# Editing a nanobody against a Morganellaceae CDI immunity protein

The target is a CDI immunity protein domain-containing protein from Morganellaceae.

Target sequence: MSDQHINWLKNIEHYLIQNEGRDLYEVLYESLYNNKISFINFLLNASKGYGFSPSEGFGYSLDQDWNIPEDFDYVTFFLGEFESSEITPNQFVMLMQYISDAYINAFPDSKEAAERHMKTLTERYA

Starting nanobody, numbered sequentially along the chain: QVQLQESGGGLVQPGGSLRLSCAASGTIKKIFYMGWYRQAPGKERELVASILNPVNKNYAESVEGRFTISRDNVKNTLYLQMNSLKPEDTAMYYCRDILSGSWGQGTQVTVSS

Computed backbone of the complex, before any changes:
């Protein structure tokens, strides 16, 4: 039973769905629930422009995942064959800030690391 | 549309090594999410390895520790370094642009004494 480690994220599912964050929720949920990555490392990697794919064809991309990173314009989610969606980098940063705040409330000892990575992520897409 | 061309296959003895290359050209997708697949006679095509970025690579259990996937974005080329080859690795190897579903023509790898 791993629900205690993921309940903080499930508790904000409705907000994310209502604010263009459904696909981000799905990718993050699968990544954390299946122990593919920690939230702190998910956020650290995002701050470096790396997306994450917990399974083949299911994940999301940031600028360093692009063939030509300088052409990056939208955060892209791929949720299986023939399914994709996009949000702006600004919307992505806003969603990740909300998620990070929820994580910090659940795991206060991680506050410094989460805030540092969120600052870097915000600056990356400013 | 993207065009994919594999090379580097051949005949090798058990315990040997090969390096496969996959050159991508044409209309290249914005996201460079690539993989190597293989198909042995009478079997379904299976994922061998995939790469989204340097910190997110996936390997089939049967090849982990022996095979290494990498890419060169300047050359638009995907690589598969195959070490400690076994007869069970004998197959046609294909590269794939995972998000578009495009396949290369394949390159044969045969591991036999």
């Amino acid at each position: 039973m791993s629900d205690q480690h993921i309940n903080w994220l499930k508790n904000i599912e409705h907000y994310l769905i209502q604010n263009e964050g459904r696909d981000l929720y799905e990718v993050l949920y699968e990544s954390l629930y299946n122990n593919k990555i920690s939230f702190i490392n998910f956020l650290l990697n995002a701050s470096k422009g790396y997306g994450f794919s917990p399974s083949e064809g299911f994940g999301y991309s940031l600028d360093q995942d692009w063939n030509i990173p300088e052409d990056f314009d939208y955060v892209t989610f791929f949720l299986g064959e023939f399914e994709s969606s996009e949000i702006t980098p600004n919307q992505f940063v806003m969603l990740m800030q909300y998620i990070s705040d929820a994580y910090i409330n659940a795991f206060p000892d991680s506050k410094e690391a989460a805030e540092r990575h969120m600052k870097t992520l915000t600056e990356r897409y400013a | 549309q993207v065009q994919l061309q594999e090379s580097g296959g051949g005949l090798v003895q058990p315990g040997g090594s090969l390096r496969l290359s996959c050159a991508a050209s044409g209309t290249i997708k914005k996201i460079f999410y690539m993989g190597w697949y293989r198909q042995a006679p009478g079997k379904e095509r299976e994922l061998v390895a995939s790469i989204l970025n340097p910190v997110n690579k996936n390997y089939a259990e049967s090849v982990e520790g022996r095979f290494t996937i990498s890419r060169d974005n300047v050359k638009n080329t995907l690589y598969l370094q195959m070490n400690s080859l076994k007869p069970e690795d004998t197959a046609m190897y294909y590269c794939r642009d995972i998000l578009s579903g495009s396949w290369g023509q394949g390159t044969q790898v045969t591991v036999s004494s």

All structures and outcomes here come from a predictive model, and real binding may differ.

## Leucine in place of Ile28, valine in place of Ile31

Q: How do these two CDR1 edits compare with the starting nanobody?

A: The variant outperforms it in silico and becomes the reference, carrying both edits forward. Position 28 only grazes the target's Asn67, before and after. The smaller Val31 stays against the target's Ser61 and Trp66, trading Thr76 for Asp65. Neither edit can take the credit from this comparison.

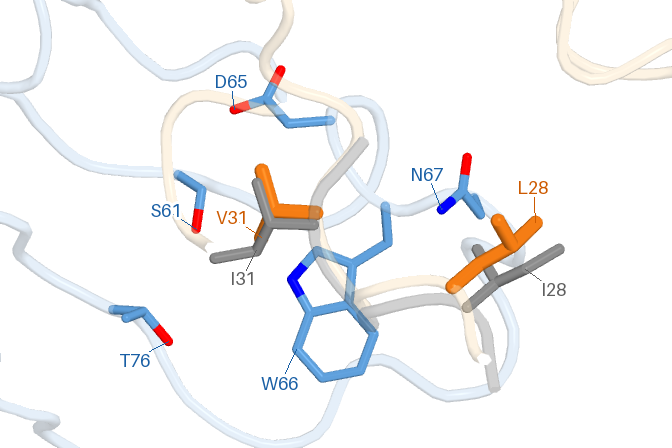
Edits at 28 and 31 near the target's Ser61, Asp65, Trp66, Asn67 and Thr76, with old side chains gray, new ones orange and target residues blue. These views use one predicted model apiece and draw its polar contacts as dashes; the discussion ignores those that don't recur across predictions.

## Leucine in place of Val31

Q: What does leucine do at this CDR1 position?

A: The predicted effect is negative. Leu31 reaches the target's Phe78 but leaves Trp66, while the binder's Phe32 and Tyr33 also lose packing. Branching farther from the backbone may unsettle the loop.

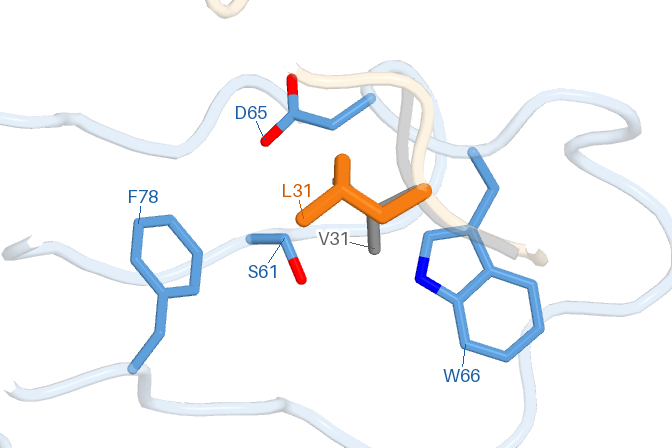
Leucine in place of Val31, with the target's Ser61, Asp65, Trp66 and Phe78.

## Tryptophan in place of Tyr33

Q: How does a larger ring in CDR1 fare?

A: It scores far below the reference. Tryptophan adds contact with the target's Phe58 but lacks tyrosine's hydrogen bonds to Ser53 and the Gly57 backbone. In CDR2, Leu52 and Pro54 lose contacts too, suggesting that the bulk shifts the fit.

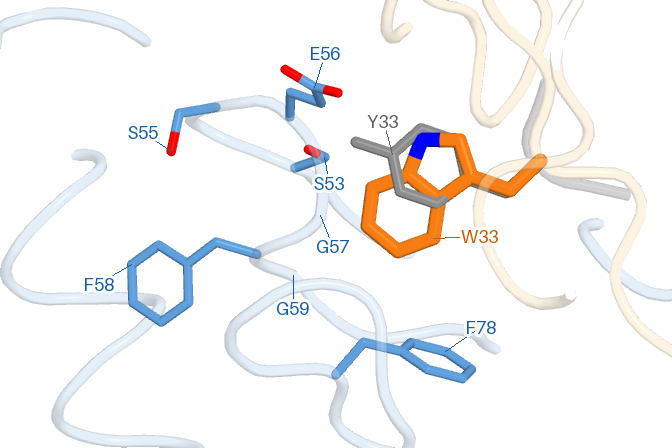
Tryptophan in place of Tyr33, with target residues including Ser53, Gly57, Phe58 and Phe78.

## Tyrosine in place of Lys29

Q: What follows from exchanging this CDR1 charge for a ring?

A: The variant scores about level with the reference, which stays. Both residues hydrogen-bond to the target's Asn67 through their backbone, so the side chain probably matters little.

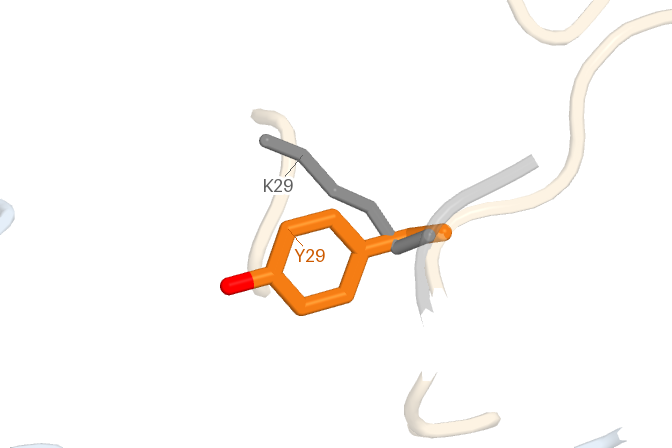
Tyrosine in place of Lys29, with no target residue close enough to draw.

## Methionine in place of Val55, lysine in place of Asn56

Q: How do two longer side chains in CDR2 perform?

A: They underperform badly in silico. Met55 keeps the target's Tyr50 but loses Asn45. Lys56 keeps the target's Phe52 but loses both packing and a hydrogen bond at Ser53. CDR1 contacts also slip, and either edit could be responsible.

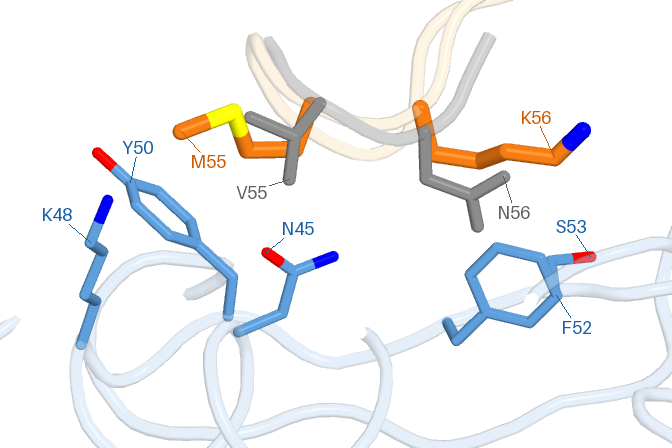
Edits at 55 and 56, with the target's Asn45, Lys48, Tyr50, Phe52 and Ser53.

## Tyrosine in place of both Val31 and Asn56

Q: What is the effect of adding a ring to both CDR1 and CDR2?

A: It is computed to be strongly unfavorable. Tyr31 trades the target's Asp65 for Thr76 and Phe78, while Tyr56 retains asparagine's contacts with the target's Phe52 and Ser53. Crowding is possible, but the contacts do not explain so large a drop.

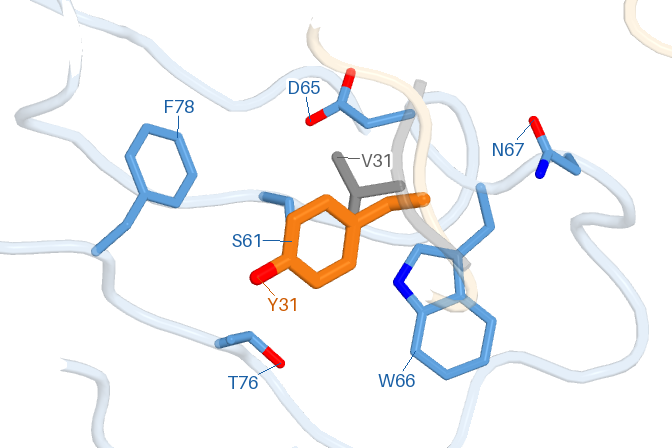
Tyrosine in place of Val31, with the target's Ser61, Asp65, Trp66, Thr76 and Phe78.

## Histidine in place of both Phe32 and Asn56

Q: How does this CDR1 and CDR2 pair compare?

A: It scores below the reference. His56 preserves the old contacts, but His32 lacks phenylalanine's backbone hydrogen bond with the target's Asp65, and the binder's Tyr33 disengages from the target's Gly57. The visible losses lie in CDR1, though the edits are not separated.

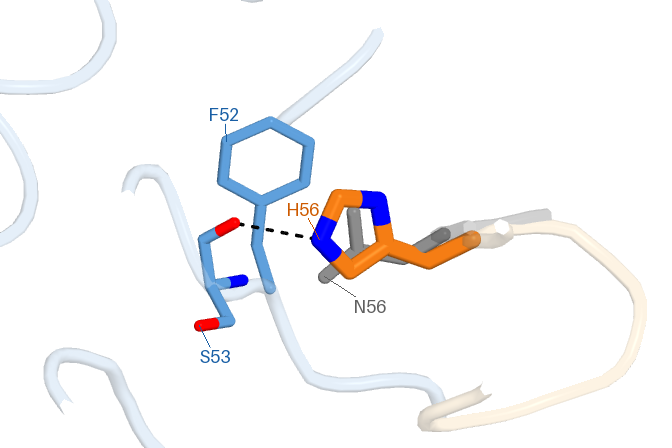
Histidine in place of Asn56, with the target's Phe52 and Ser53.

## Isoleucine in place of Val31

Q: What happens when this CDR1 position returns to its starting residue?

A: The predicted effect is neutral, and valine stays. Ile31 touches the target's Ser61 and Thr76, giving up Asp65 and Trp66. Both side chains branch close to the backbone, a shape that may suit this site. The tie hints that Leu28 contributed to the first gain, although its contacts do not show how.

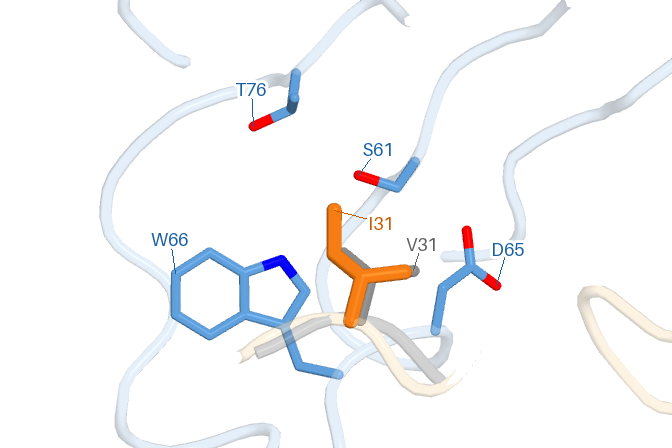
Isoleucine in place of Val31, with the target's Ser61, Asp65, Trp66 and Thr76.

## Tyrosine in place of Lys30, glutamine in place of Ile98

Q: How do these edits in CDR1 and CDR3 fare?

A: The predicted effect is strongly negative. Tyr30 still lies against the target's Trp66 but loses the backbone hydrogen bond with Asn67. Position 98 remains peripheral, brushing the target's Glu56 instead of Gly57. The lost bond may matter, but so may the glutamine.

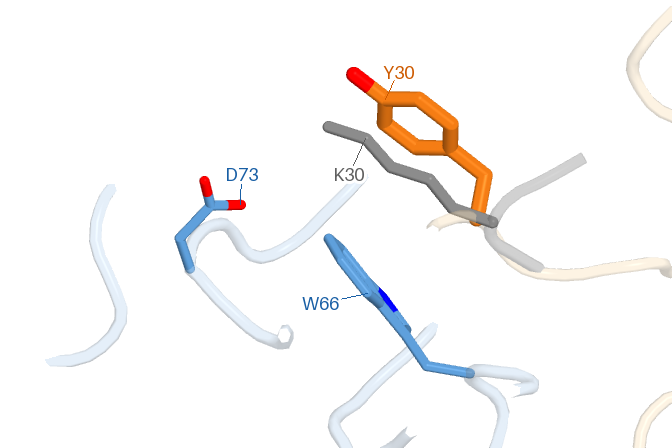
Tyrosine in place of Lys30, with the target's Trp66 and Asp73.

## Isoleucine in place of Asn53, glutamate in place of Asn58

Q: What comes of replacing two CDR2 asparagines?

A: The variant scores far below the reference, and the model cannot place it reliably. In the reference, Asn53 touches the target's Tyr50 and hydrogen-bonds to Asp65 and the Gly51 backbone, while Asn58 bonds to the target's Ser53 backbone. Isoleucine's side chain cannot hydrogen-bond, and glutamate adds charge near an acidic surface, so either could be costly.

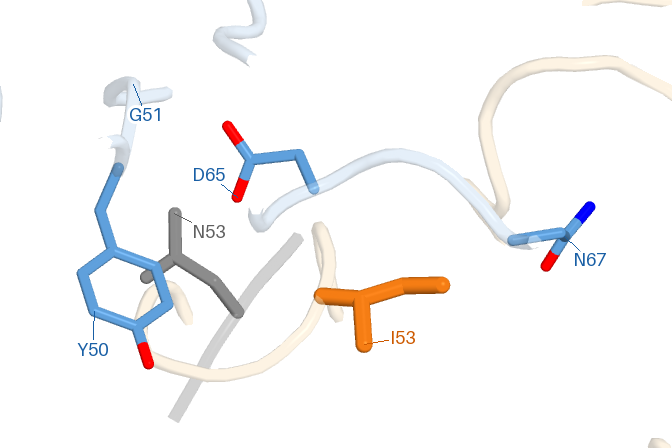
Isoleucine in place of Asn53, with the target's Tyr50, Gly51, Asp65 and Asn67.

## Histidine in place of Tyr33

Q: How does a smaller ring in CDR1 fare?

A: It is computed to be favorable, and this variant becomes the reference. His33 keeps the hydrogen bond to the target's Gly57 backbone and the contact with Phe78, but releases Ser53. The binder's Leu52 now meets that serine, and Ile98 settles against the target's Glu56, which loses its salt bridge to the binder's Arg96. A compact polar ring may let its neighbors sit closer.

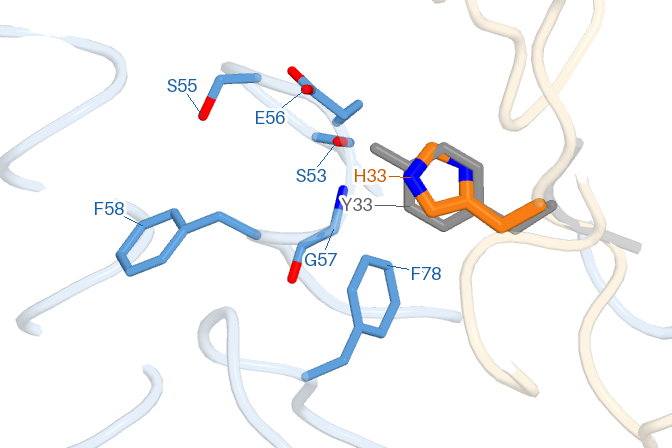
Histidine in place of Tyr33, with target residues including Ser53, Glu56, Gly57 and Phe78.

## Glycine in place of Leu28, aspartate in place of Pro54

Q: What do these CDR1 and CDR2 edits do together?

A: They underperform in silico. Position 28 still skims the target's Asn67, but Asp54 lacks proline's contact with the target's Tyr50. The binder's Lys29 and Arg71 also lose hydrogen bonds to Asn67. Added loop flexibility or the new charge might be responsible.

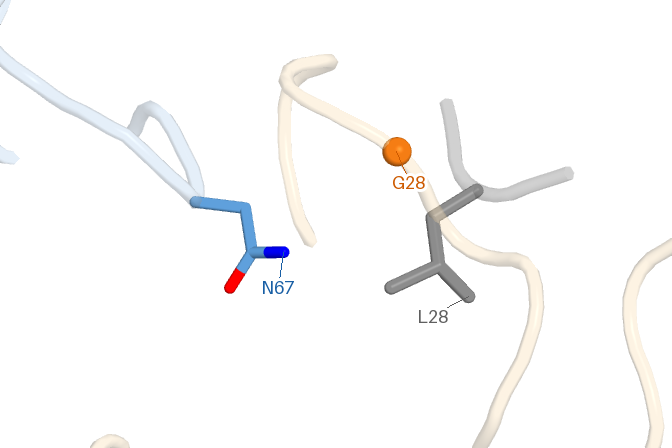
Glycine in place of Leu28, with the target's Asn67.

## Glycine in place of Leu99

Q: What is the effect of removing this CDR3 side chain?

A: It is strongly negative in the prediction. Leu99 rests against the target's Phe78, whereas glycine makes no lasting contact. The binder's His33 also loses its hydrogen bond, and the return of the Arg96 salt bridge does not compensate. Hydrophobic cover for Phe78 appears important.

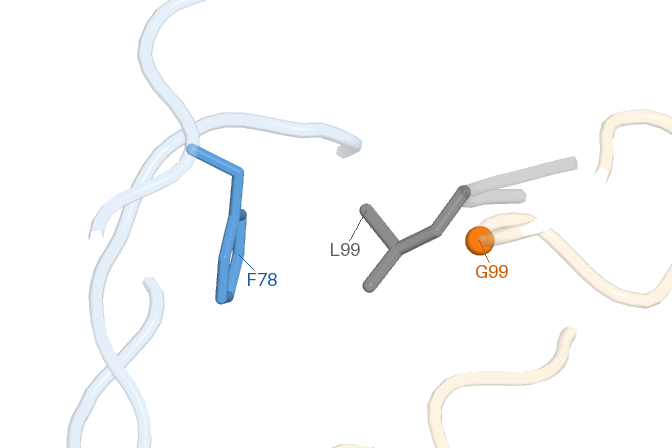
Glycine in place of Leu99, with the target's Phe78.

## Glycine in place of Ser50

Q: How does trimming this CDR2 residue compare?

A: The variant scores below the reference. Ser50's faint contact with the target's Glu56 disappears, as do the binder's Leu47 contact with Glu56 and its Asn58 bond to the target's Ser53, although Arg96 regains its salt bridge. Serine may help by supporting its neighbors.

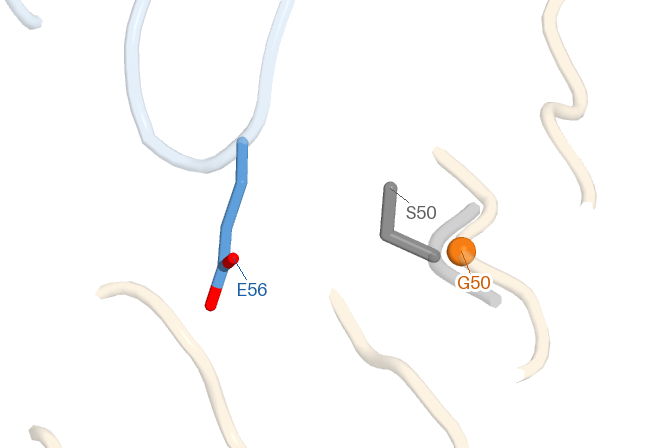
Glycine in place of Ser50, with the target's Glu56.

## Glutamate in place of Asn56, proline in place of Leu99

Q: How does this CDR2 and CDR3 combination perform?

A: It underperforms by a wide margin in silico, with no dependable binding geometry. The edits replace the binder's asparagine at the target's Phe52 and Ser53 and its leucine at Phe78. Glutamate adds charge and proline constrains the backbone, but their effects cannot be separated.

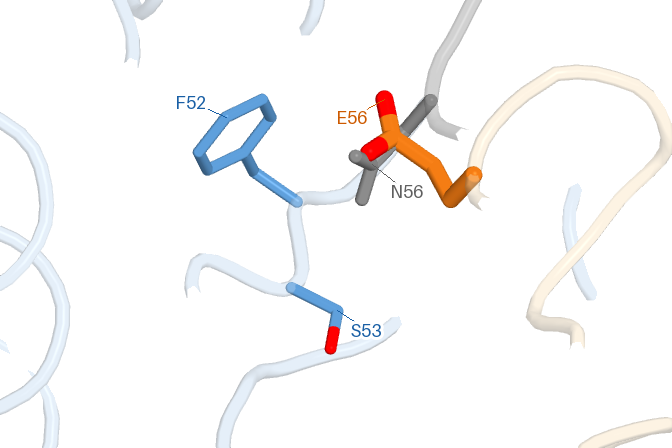
Glutamate in place of Asn56, with the target's Phe52 and Ser53.

## Histidine in place of Phe32

Q: What does this CDR1 edit do on its own?

A: It is computed to be unfavorable. His32 keeps contact with the target's Asn67 and adds a hydrogen bond there, but loses the backbone bond with Asp65. The binder's Lys29 also loses its bond to Asn67. Phenylalanine may hold the loop in a better position for backbone pairing.

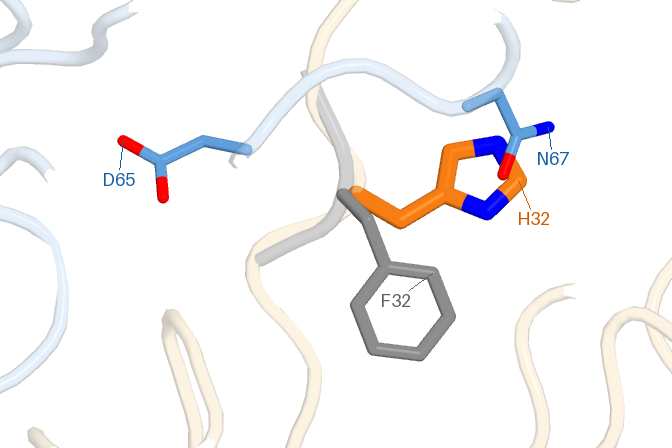
Histidine in place of Phe32, with the target's Asp65 and Asn67.

## Asparagine in place of Pro54, leucine in place of Val55

Q: What follows from editing these CDR2 neighbors?

A: The computed outcome is essentially unchanged, so the reference stays. Asn54 leaves the target's Tyr50, while Leu55 keeps it but loses Asn45. The binder's Lys30 gains a salt bridge with the target's Asp73, and its Arg71 loses a bond to Asn67. These changes may offset one another.

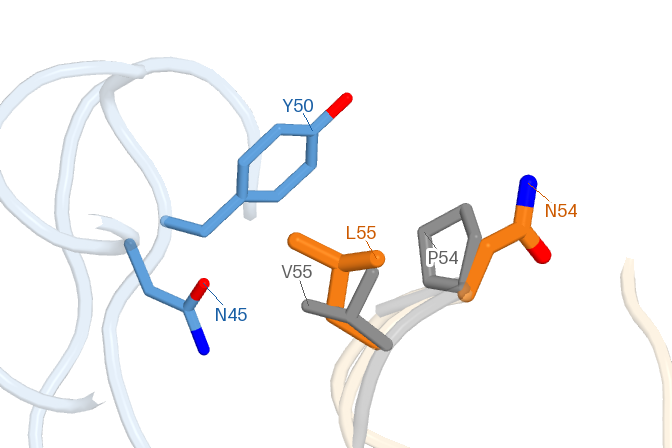
Edits at 54 and 55, with the target's Asn45 and Tyr50.

## Glutamine in place of Leu99

Q: How does a polar side chain of similar size fare in CDR3?

A: It scores far below the reference. Gln99 only brushes the target's Phe78. The binder's His33 and Arg71 lose hydrogen bonds and Ile98 loses its packing, though the Arg96 salt bridge returns. Together with the glycine result, this suggests that the site needs nonpolar bulk.

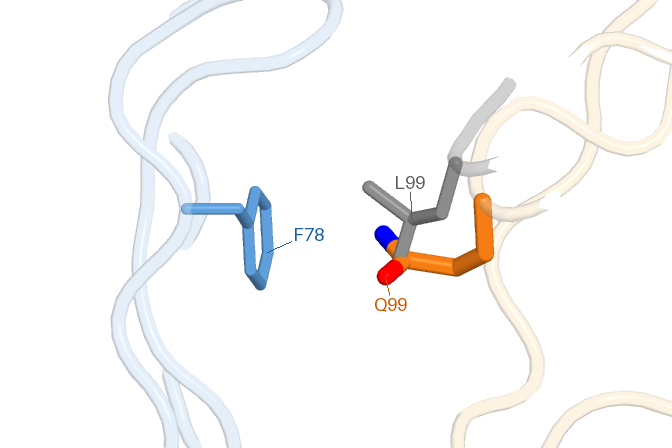
Glutamine in place of Leu99, with the target's Phe78.

## The final design

The best design carries leucine in place of Ile28, valine in place of Ile31 and histidine in place of Tyr33. It outperforms the start in silico, and its interface is predicted with confidence.

Final sequence: QVQLQESGGGLVQPGGSLRLSCAASGTLKKVFHMGWYRQAPGKERELVASILNPVNKNYAESVEGRFTISRDNVKNTLYLQMNSLKPEDTAMYYCRDILSGSWGQGTQVTVSS

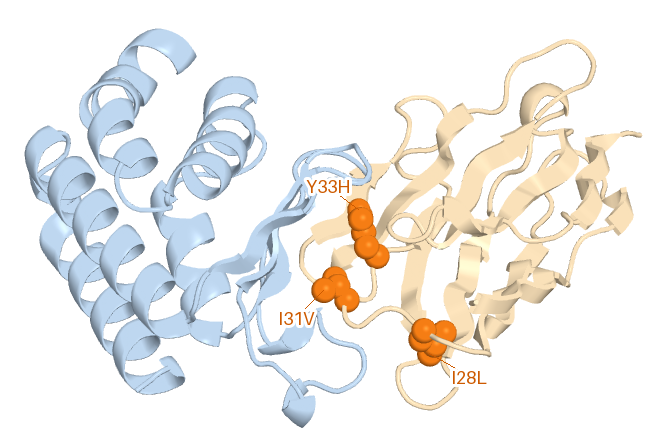
The final complex, with the target pale blue, the binder pale orange and side chains that differ from the start as orange spheres.

## What this target wants from a binder

The predictions favor nonpolar cover for the target's Phe78, supplied by the binder's Leu99 and Leu52, with a compact hydrogen-bonding ring, His33, alongside. Along the target's Asp65 to Asn67, they favor backbone pairing through CDR1, with Lys30 and Phe32 retained and valine or isoleucine at 31.

In CDR2, the favored design uses Asn53, Asn56 and Asn58 to hydrogen-bond with the backbone of the target's Gly51 to Ser53 stretch, although these asparagines are only tested in paired edits. Binder positions 29, 54 and 55 tolerate some change.

The predictions argue against leucine at binder position 31, histidine at 32, tryptophan at 33, glycine at 50, and glycine or glutamine at 99. They also give no reason to pursue the salt bridge between the binder's Arg96 and the target's Glu56 at the expense of surrounding packing and hydrogen bonds.